# Nanobody mutations against a Micromonosporaceae NUDIX hydrolase

Target NUDIX hydrolase: MQDPERPIITTATRQVYASRWWQVEEHDVVHADGTPGMFNVLHCGDGVTILAVTSDGDLCLIREYKYAIGRHILQLPSGGVDDGEQPLQAAMRELLEETGLAAATWTSAGIVHPYPTNVAATVHLFIAHDARPVQDPEPGIDLLRVDRDTALDLITKHEVTHAASLACLLTYLLRERVHPPAGGG

Starting nanobody, numbered sequentially like the target: QVQLVESGGGLVQPGGSLRLSCAASGFTISTAFMGWYRQAPGKQRELVARFLNNGRTYYADSVKGRFTISGDNAKNTVYLQMNSLKPEDTAVYYCNAIALDPDEEGVTRDYWGQGTQVTVSS

This is the structural model for those sequences.
Amino acid sequence: MQDPERPIITTATRQVYASRWWQVEEHDVVHADGTPGMFNVLHCGDGVTILAVTSDGDLCLIREYKYAIGRHILQLPSGGVDDGEQPLQAAMRELLEETGLAAATWTSAGIVHPYPTNVAATVHLFIAHDARPVQDPEPGIDLLRVDRDTALDLITKHEVTHAASLACLLTYLLRERVHPPAGGG
Amino acid sequence: QVQLVESGGGLVQPGGSLRLSCAASGFTISTAFMGWYRQAPGKQRELVARFLNNGRTYYADSVKGRFTISGDNAKNTVYLQMNSLKPEDTAVYYCNAIALDPDEEGVTRDYWGQGTQVTVSS
């Protein structure tokens, strides 16, 4: 008899692939109607995505080559959460490594699940306030500083295709409509 | 109370070596970004080296290959090994930390030491 809060019951698991970065499990399951099934589940660890906002209100984006897609895309600074690292610590580190920026104040913009059907991972979204340069940015990453209106234009023209970046940008921009910063906007 | 205490500065001849130490208290260096800055008379303070919580390092171009930053988590201390010193390296060297505030969620702080003088002269 299926628990309604657990509508799919795992009956067996097996690891079918592993590398330094991720692993794949096969799960035999029974659906709520008694039908047998199988899921492939990817474990790749959690990630972070950071919207850095300068004191002037500009937003920091990067352009990065994505090997799997075969092209450069616009996104926010992002990276993985290392073992023993909290998500905020990872966000500070990834922002610093990729852009050379540090920020005094950080707020959560929530989470996203990038592919919840098969990927057992959470991406933690952060806004880094009053970001400032403290070292040279990573070579090979194009750093772009855009104002709020340019960011909105990029979003509406579908120029931002990195899902966590889009979620983080929209969360920030929607919160700003409700609670605009001092001086309005 | 957060405190950064530098030591190891002094007078050295060109080509010589010094090792600077920065003892930290009030936070754990493994949770912070530790760095060394320097300021020569009449010049702006500049970043020399940084040591991240994941072990990655950054060096200014002017010191690459000559200086090495490292950390000792057990002693809560960061080091700057300075080799092949030049008169241009003469400056006050400051330890810096960028760390999460333990009491205010989402807040980071910059902490600075008092500085230690390094003089390279013939």
């Amino acid at each position: 008899m299926q628990d309604p809060e657990r509508p799919i019951i795992t009956t067996a698991t097996r690891q079918v692939y592993a590398s330094r970065w991720w692993q794949v499990e096969e799960h035999d399951v029974v659906h709520a109607d008694g039908t047998p099934g199988m899921f492939n589940v990817l474990h790749c660890g959690d990630g972070v995505t950071i919207l850095a906002v300068t004191s002037d209100g500009d937003l920091c984006l990067i352009r990065e080559y994505k090997y799997a897609i075969g092209r450069h895309i616009l996104q926010l600074p992002s990276g993985g959460v290392d073992d023993g690292e909290q998500p905020l610590q990872a966000a500070m580190r990834e922002l610093l490594e990729e852009t050379g920026l540090a920020a005094a104040t950080w707020t959560s913009a929530g989470i996203v699940h990038p592919y919840p059907t098969n990927v057992a991972a959470t991406v933690h979204l952060f806004i880094a306030h009053d970001a400032r340069p403290v070292q040279d940015p990573e070579p090979g990453i194009d750093l772009l500083r855009v104002d709020r209106d340019t960011a909105l234009d990029l979003i509406t023209k579908h120029e931002v295709t990195h899902a966590a970046s889009l979620a983080c940008l929209l969360t920030y921009l929607l919160r700003e409509r409700v609670h605009p910063p001092a001086g309005g906007g | 109370q957060v405190q950064l205490v530098e030591s190891g500065g002094g007078l050295v001849q060109p080509g010589g070596s010094l090792r600077l130490s920065c003892a930290a208290s009030g936070f754990t260096i493994s949770t912070a970004f530790m760095g060394w800055y320097r300021q020569a008379p009449g010049k702006q303070r500049e970043l020399v080296a940084r040591f991240l919580n994941n072990g990655r390092t950054y060096y200014a171009d002017s010191v690459k290959g000559r200086f090495t930053i490292s950390g000792d988590n057990a002693k809560n201390t960061v080091y700057l090994q300075m080799n092949s010193l030049k008169p241009e390296d003469t400056a006050v060297y400051y330890c810096n930390a960028i760390a999460l505030d333990p009491d205010e969620e989402g807040v980071t702080r910059d902490y600075w030491g008092q500085g230690t003088q390094v003089t390279v002269s013939s």

All structures and binding effects described here were predicted by computation, not measured.

## R to S at position 50

The binder's R50, in CDR2, hydrogen-bonded to target Q135 and the backbone of V134. With serine, predicted affinity was far lower. No reliable pose emerged, perhaps because serine was too short to reach that loop.

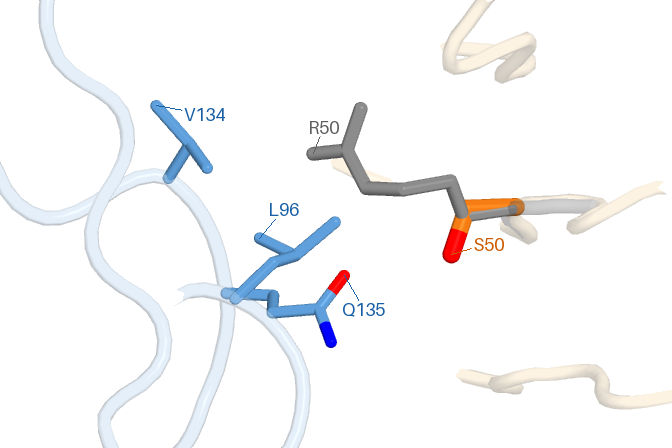
R to S at position 50, overlaid on the parent pose near V134 and Q135, with the old side chain gray, the new orange and target residues blue. These views use one predicted model apiece and draw its polar contacts as dashes; the discussion ignores those that don't recur across predictions.

## T to N at position 31

In CDR1, T31 only grazed target Q89. The mutation left predicted binding essentially unchanged and was not kept. Asparagine made the same marginal contact, suggesting a peripheral position.

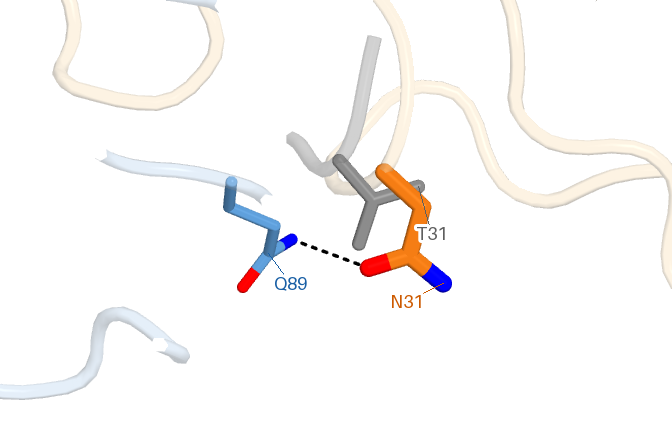
T to N at position 31, beside target Q89.

## N to H at position 53, N to Q at 54, R to G at 56, T to S at 108

In CDR2, N53 hydrogen-bonded to target E85, N54 rested on R93 and hydrogen-bonded to E97, and R56 formed a salt bridge with E97. In CDR3, T108 lay against target M92 and hydrogen-bonded to the A103 and A104 backbone. This mutant was a much poorer predicted binder. Its placement was uncertain; losing the salt bridge may have contributed, but no mutation was isolated.

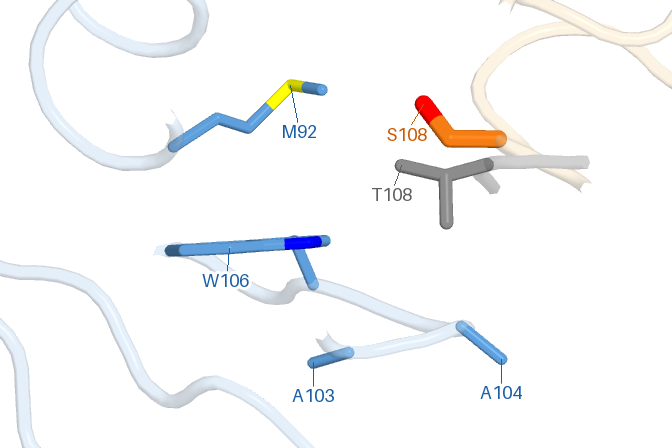
T to S at position 108, overlaid on the parent pose near target M92, A103 and A104.

## R to Q at position 50, N to P at 54, T to L at 108, D to E at 110

Alongside the contacts of R50, N54 and T108, this mutant altered CDR3's D110, which paired with target R132. The set was predicted to diminish binding sharply. No dependable pose was found, and the shortened side chain at 50 was only one possible cause.

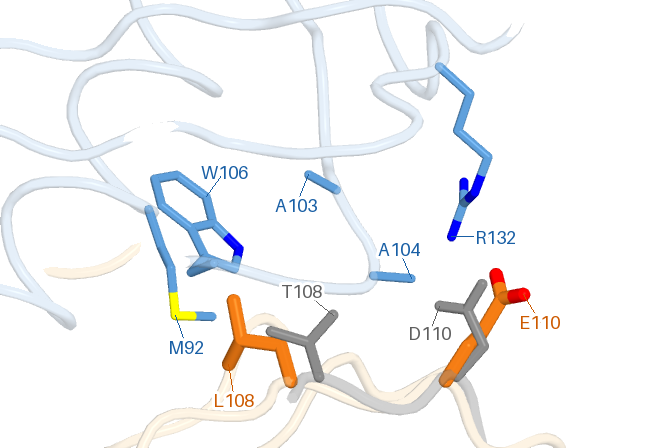
T to L at position 108 and D to E at 110, overlaid on the parent pose near target M92 and R132.

## L to I at position 52, N to S at 53, N to D at 54, T to V at 108

CDR2's L52 leaned on target E97, beside N53 and N54, while T108 met M92. The mutant was predicted to bind far worse. It lacked a convincing pose; aspartate at 54 might have repelled E97, though that was not tested alone.

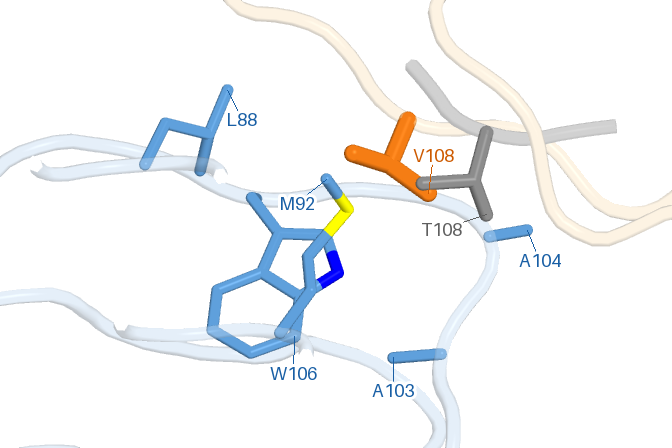
T to V at position 108, near target M92, A103 and A104.

## R to D at position 50

This mutation reversed the charge of the arginine that reached target V134 and Q135. It was expected to hurt greatly. The complex could not be modelled reliably, and since neutral serine had fared similarly, lost reach and hydrogen bonding seemed a likelier explanation than negative charge alone.

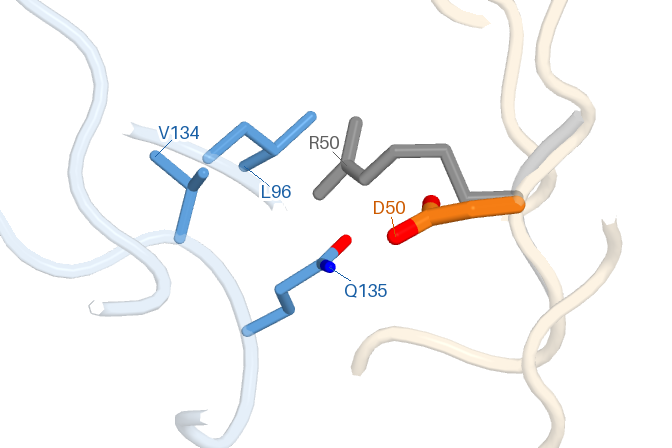
R to D at position 50, overlaid on the parent pose near target V134 and Q135.

## Y to N at position 58, V to I at 107, T to D at 108, D to Y at 110

CDR2's Y58 lay across target Q135 and D136, hydrogen-bonding to the latter. In CDR3, V107 brushed target A104, T108 met M92 and D110 paired with R132. Predicted affinity was much lower. No clear pose remained, possibly because both CDR2 and CDR3 had lost anchors.

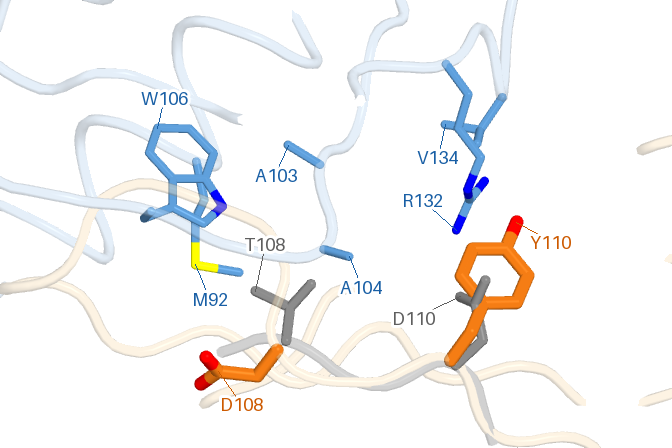
T to D at position 108 and D to Y at 110, overlaid on the parent pose near target M92 and R132.

## F to W at position 33, N to L at 54, L to V at 100, T to D at 108

CDR1's F33 covered target helix residues M92, R93 and L96, and CDR3's L100 covered L88, Q89 and M92. N54 and T108 met the same helix. The result was a far poorer predicted binder. Its pose was unresolved; resizing hydrophobic side chains and placing a charge beside M92 could each have spoiled the fit.

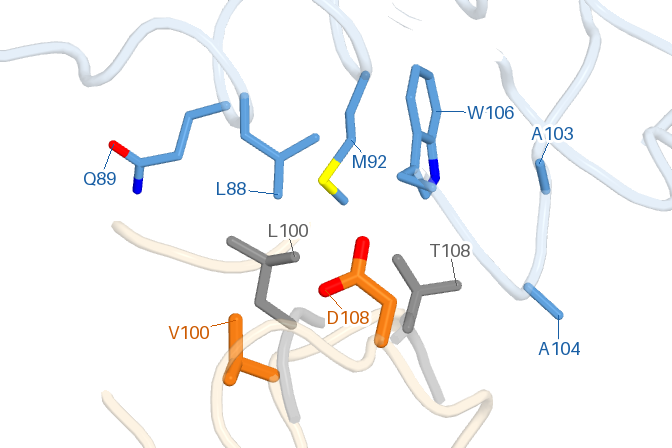
T to D at position 108 and L to V at 100, overlaid on the parent pose near target L88 and M92.

## D to L at position 110

The binder's D110 formed the salt bridge to target R132. Leucine was predicted to diminish binding severely. The mutant had no trustworthy pose, suggesting that this charge pair helped hold CDR3 in place.

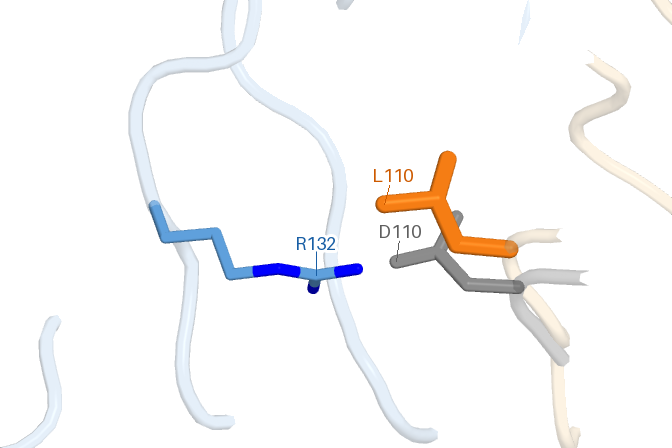
D to L at position 110, beside target R132.

## T to N at position 31, A to G at 32, T to V at 108, D to E at 110

T31 skimmed target Q89, CDR1's A32 made no steady contact, T108 met M92 and the A103 and A104 backbone, and D110 paired with R132. Predicted affinity was higher, and this mutant became the parent sequence.

N31 stayed marginal and G32 stayed out of contact. V108 gave up the A103 hydrogen bond but kept the backbone bond to A104 and nestled against M92 and A104. E110 preserved the salt bridge. A more hydrophobic contact or a longer acid may have helped, but the credit could not be divided.

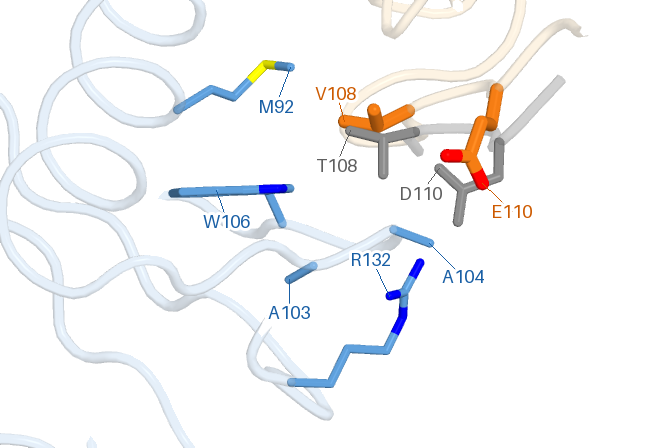
T to V at position 108 and D to E at 110, near target M92, A104 and R132.

## G to I at position 106

CDR3's G106 made a backbone-to-backbone hydrogen bond with W106 on a target strand. With isoleucine, the binder was predicted to bind much worse. No credible pose was obtained; the branched side chain may have crowded the strand or prevented a conformation open to glycine.

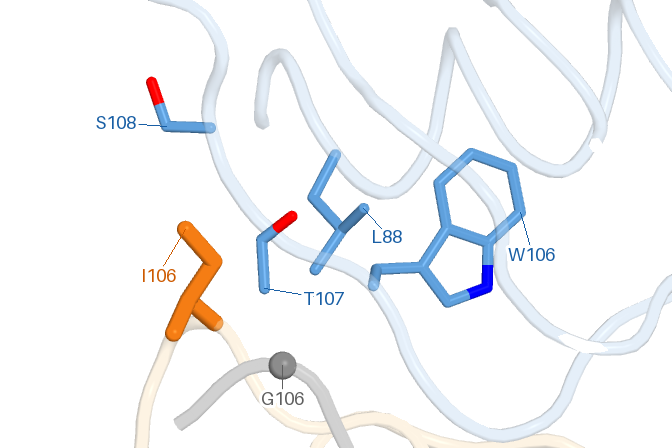
G to I at binder position 106, near target L88 and W106.

## Y to P at position 58

Y58 rested along target Q135 and D136 and hydrogen-bonded to D136. Proline was expected to hurt badly. The binder could not be placed with confidence, plausibly because proline removed the aromatic ring and hydroxyl while constraining the backbone.

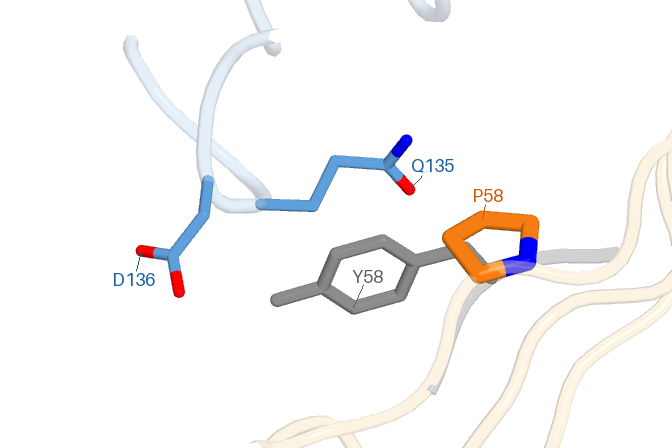
Y to P at position 58, overlaid on the parent pose near target Q135 and D136.

## N to Y at position 54

In this parent sequence, N54 sat against target R93. The mutant was a poorer predicted binder. Y54 only brushed target D82, D83 and G84, and binder N53 lost its hydrogen bond to E85. Binder R56 gained contact with R93 and a salt bridge to D82, which apparently did not compensate. The ring may have been too bulky for asparagine's place.

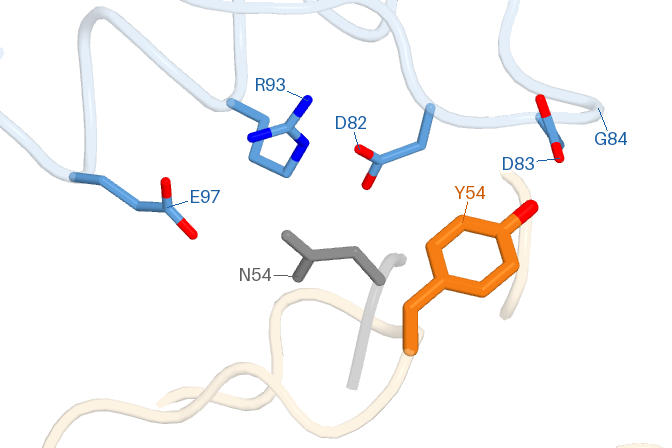
N to Y at position 54, near target D82, D83, G84 and R93.

## V to A at position 108

V108 touched target M92 and A104 and shared a backbone hydrogen bond with A104. Alanine was predicted to boost binding and was carried into the parent sequence. The contacts stayed the same and so did not explain the gain, though a smaller side chain may have fitted more easily.

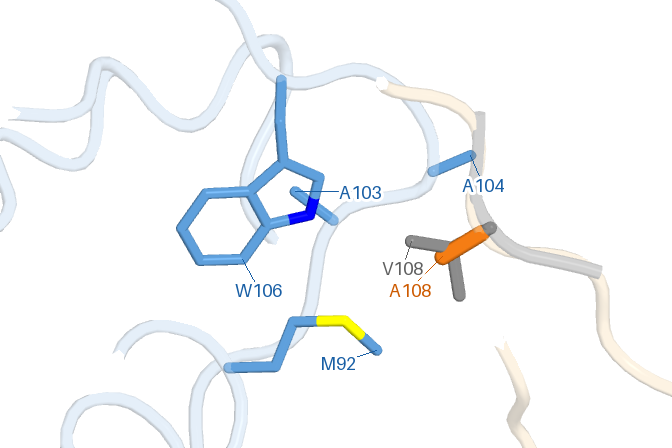
V to A at position 108, near target M92 and A104.

## I to Y at position 98

CDR3's I98 made only slight contact with target M92. The tyrosine mutant was a better predicted binder and became the parent sequence.

Y98 reached target M92, L96 and A102 and hydrogen-bonded to the A103 backbone. Elsewhere, binder F33 gained contact with Q89 and Y58 bonded to the D136 backbone, while R50 lost its bond to V134. Tyrosine probably suited this spot by covering hydrophobic surface while offering a hydroxyl to the backbone beyond.

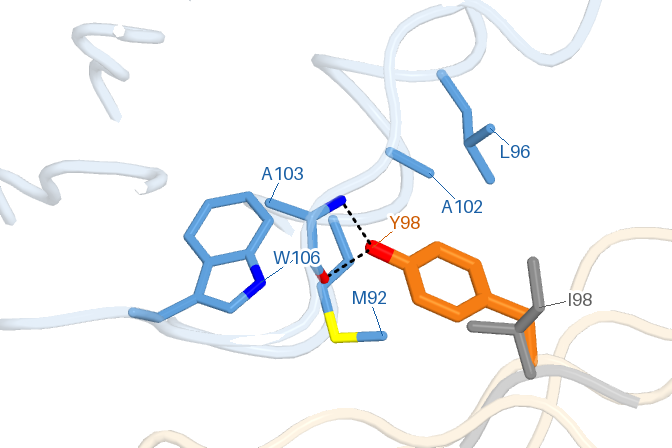
I to Y at position 98, near target M92, L96, A102 and A103.

## A to V at position 108

A108 lay against target M92 and A104, with a backbone bond to A104. Restoring valine, now alongside Y98, made predicted affinity far lower.

V108 kept those contacts, and binder R50 regained its V134 bond. However, the contacts of binder F33 with target Q89, R50 with L96, and R56 with E97 loosened. Valine had been tolerated with I98, so it may have competed with the larger tyrosine for room around M92.

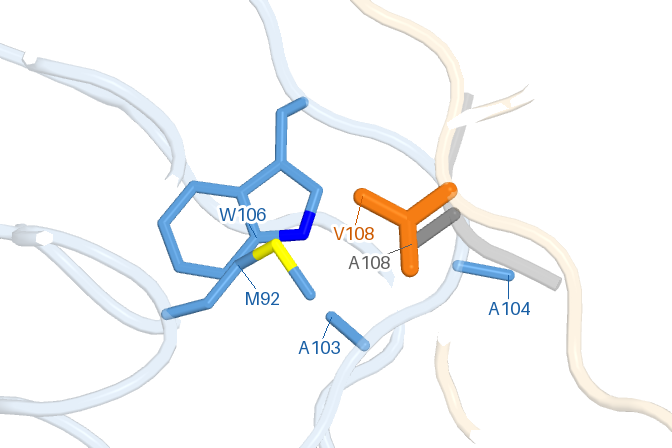
A to V at position 108, near target M92 and A104.

## R to Y at position 50, R to H at 56, Y to V at 58, A to N at 99

R50 met target L96 and Q135, R56 paired with E97, Y58 held Q135 and D136, and CDR3's A99 grazed M92. Together the mutations were predicted to diminish binding, and they were not kept.

The pose shifted. Y50 and N99 made no steady contact, H56 and V58 only brushed the target, and binder L47, L52 and N54 lost their contacts. Binder Y37, A108 and R109 found new ones with target V134, W106 and T105, respectively. These seemingly could not replace CDR2's grip, though no single mutation could be blamed.

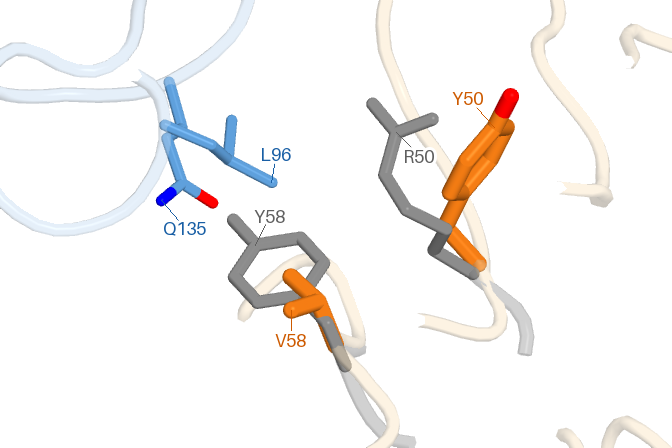
Y to V at position 58 and R to Y at 50, with the old binder overlaid on the new pose near target L96 and Q135.

## What the predictions favored

The best design carried T to N at position 31, A to G at 32, I to Y at 98, T to A at 108 and D to E at 110. It was a far better predicted binder than the start, with a confidently modelled interface.

Final nanobody: QVQLVESGGGLVQPGGSLRLSCAASGFTISNGFMGWYRQAPGKQRELVARFLNNGRTYYADSVKGRFTISGDNAKNTVYLQMNSLKPEDTAVYYCNAYALDPDEEGVAREYWGQGTQVTVSS

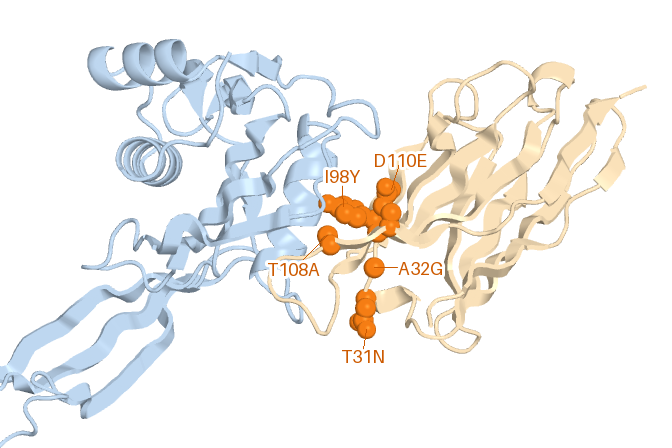
The final complex, with the target pale blue, the binder pale orange and side chains that differ from the start as orange spheres.

The predictions favored hydrophobic cover over the target helix around M92 and L96, supplied by binder F33, L100 and Y98, whose hydroxyl could also reach the A103 backbone. Along target A104 and W106, they favored small residues making backbone hydrogen bonds: alanine at binder 108 and glycine at 106.

Around that core, they favored an acid at 110 facing target R132, a long arginine at 50 reaching Q135, and tyrosine at 58 against Q135 and D136. Binder N53, N54 and R56 maintained contacts with target E85, R93 and E97, although only position 54 was varied alone. Framework D61 remained near the like-charged target D136, with untested consequences.

The predictions argued against short side chains at 50, tyrosine at 54, proline at 58, branched bulk at 106, loss of the acid at 110, and valine at 108, especially alongside Y98.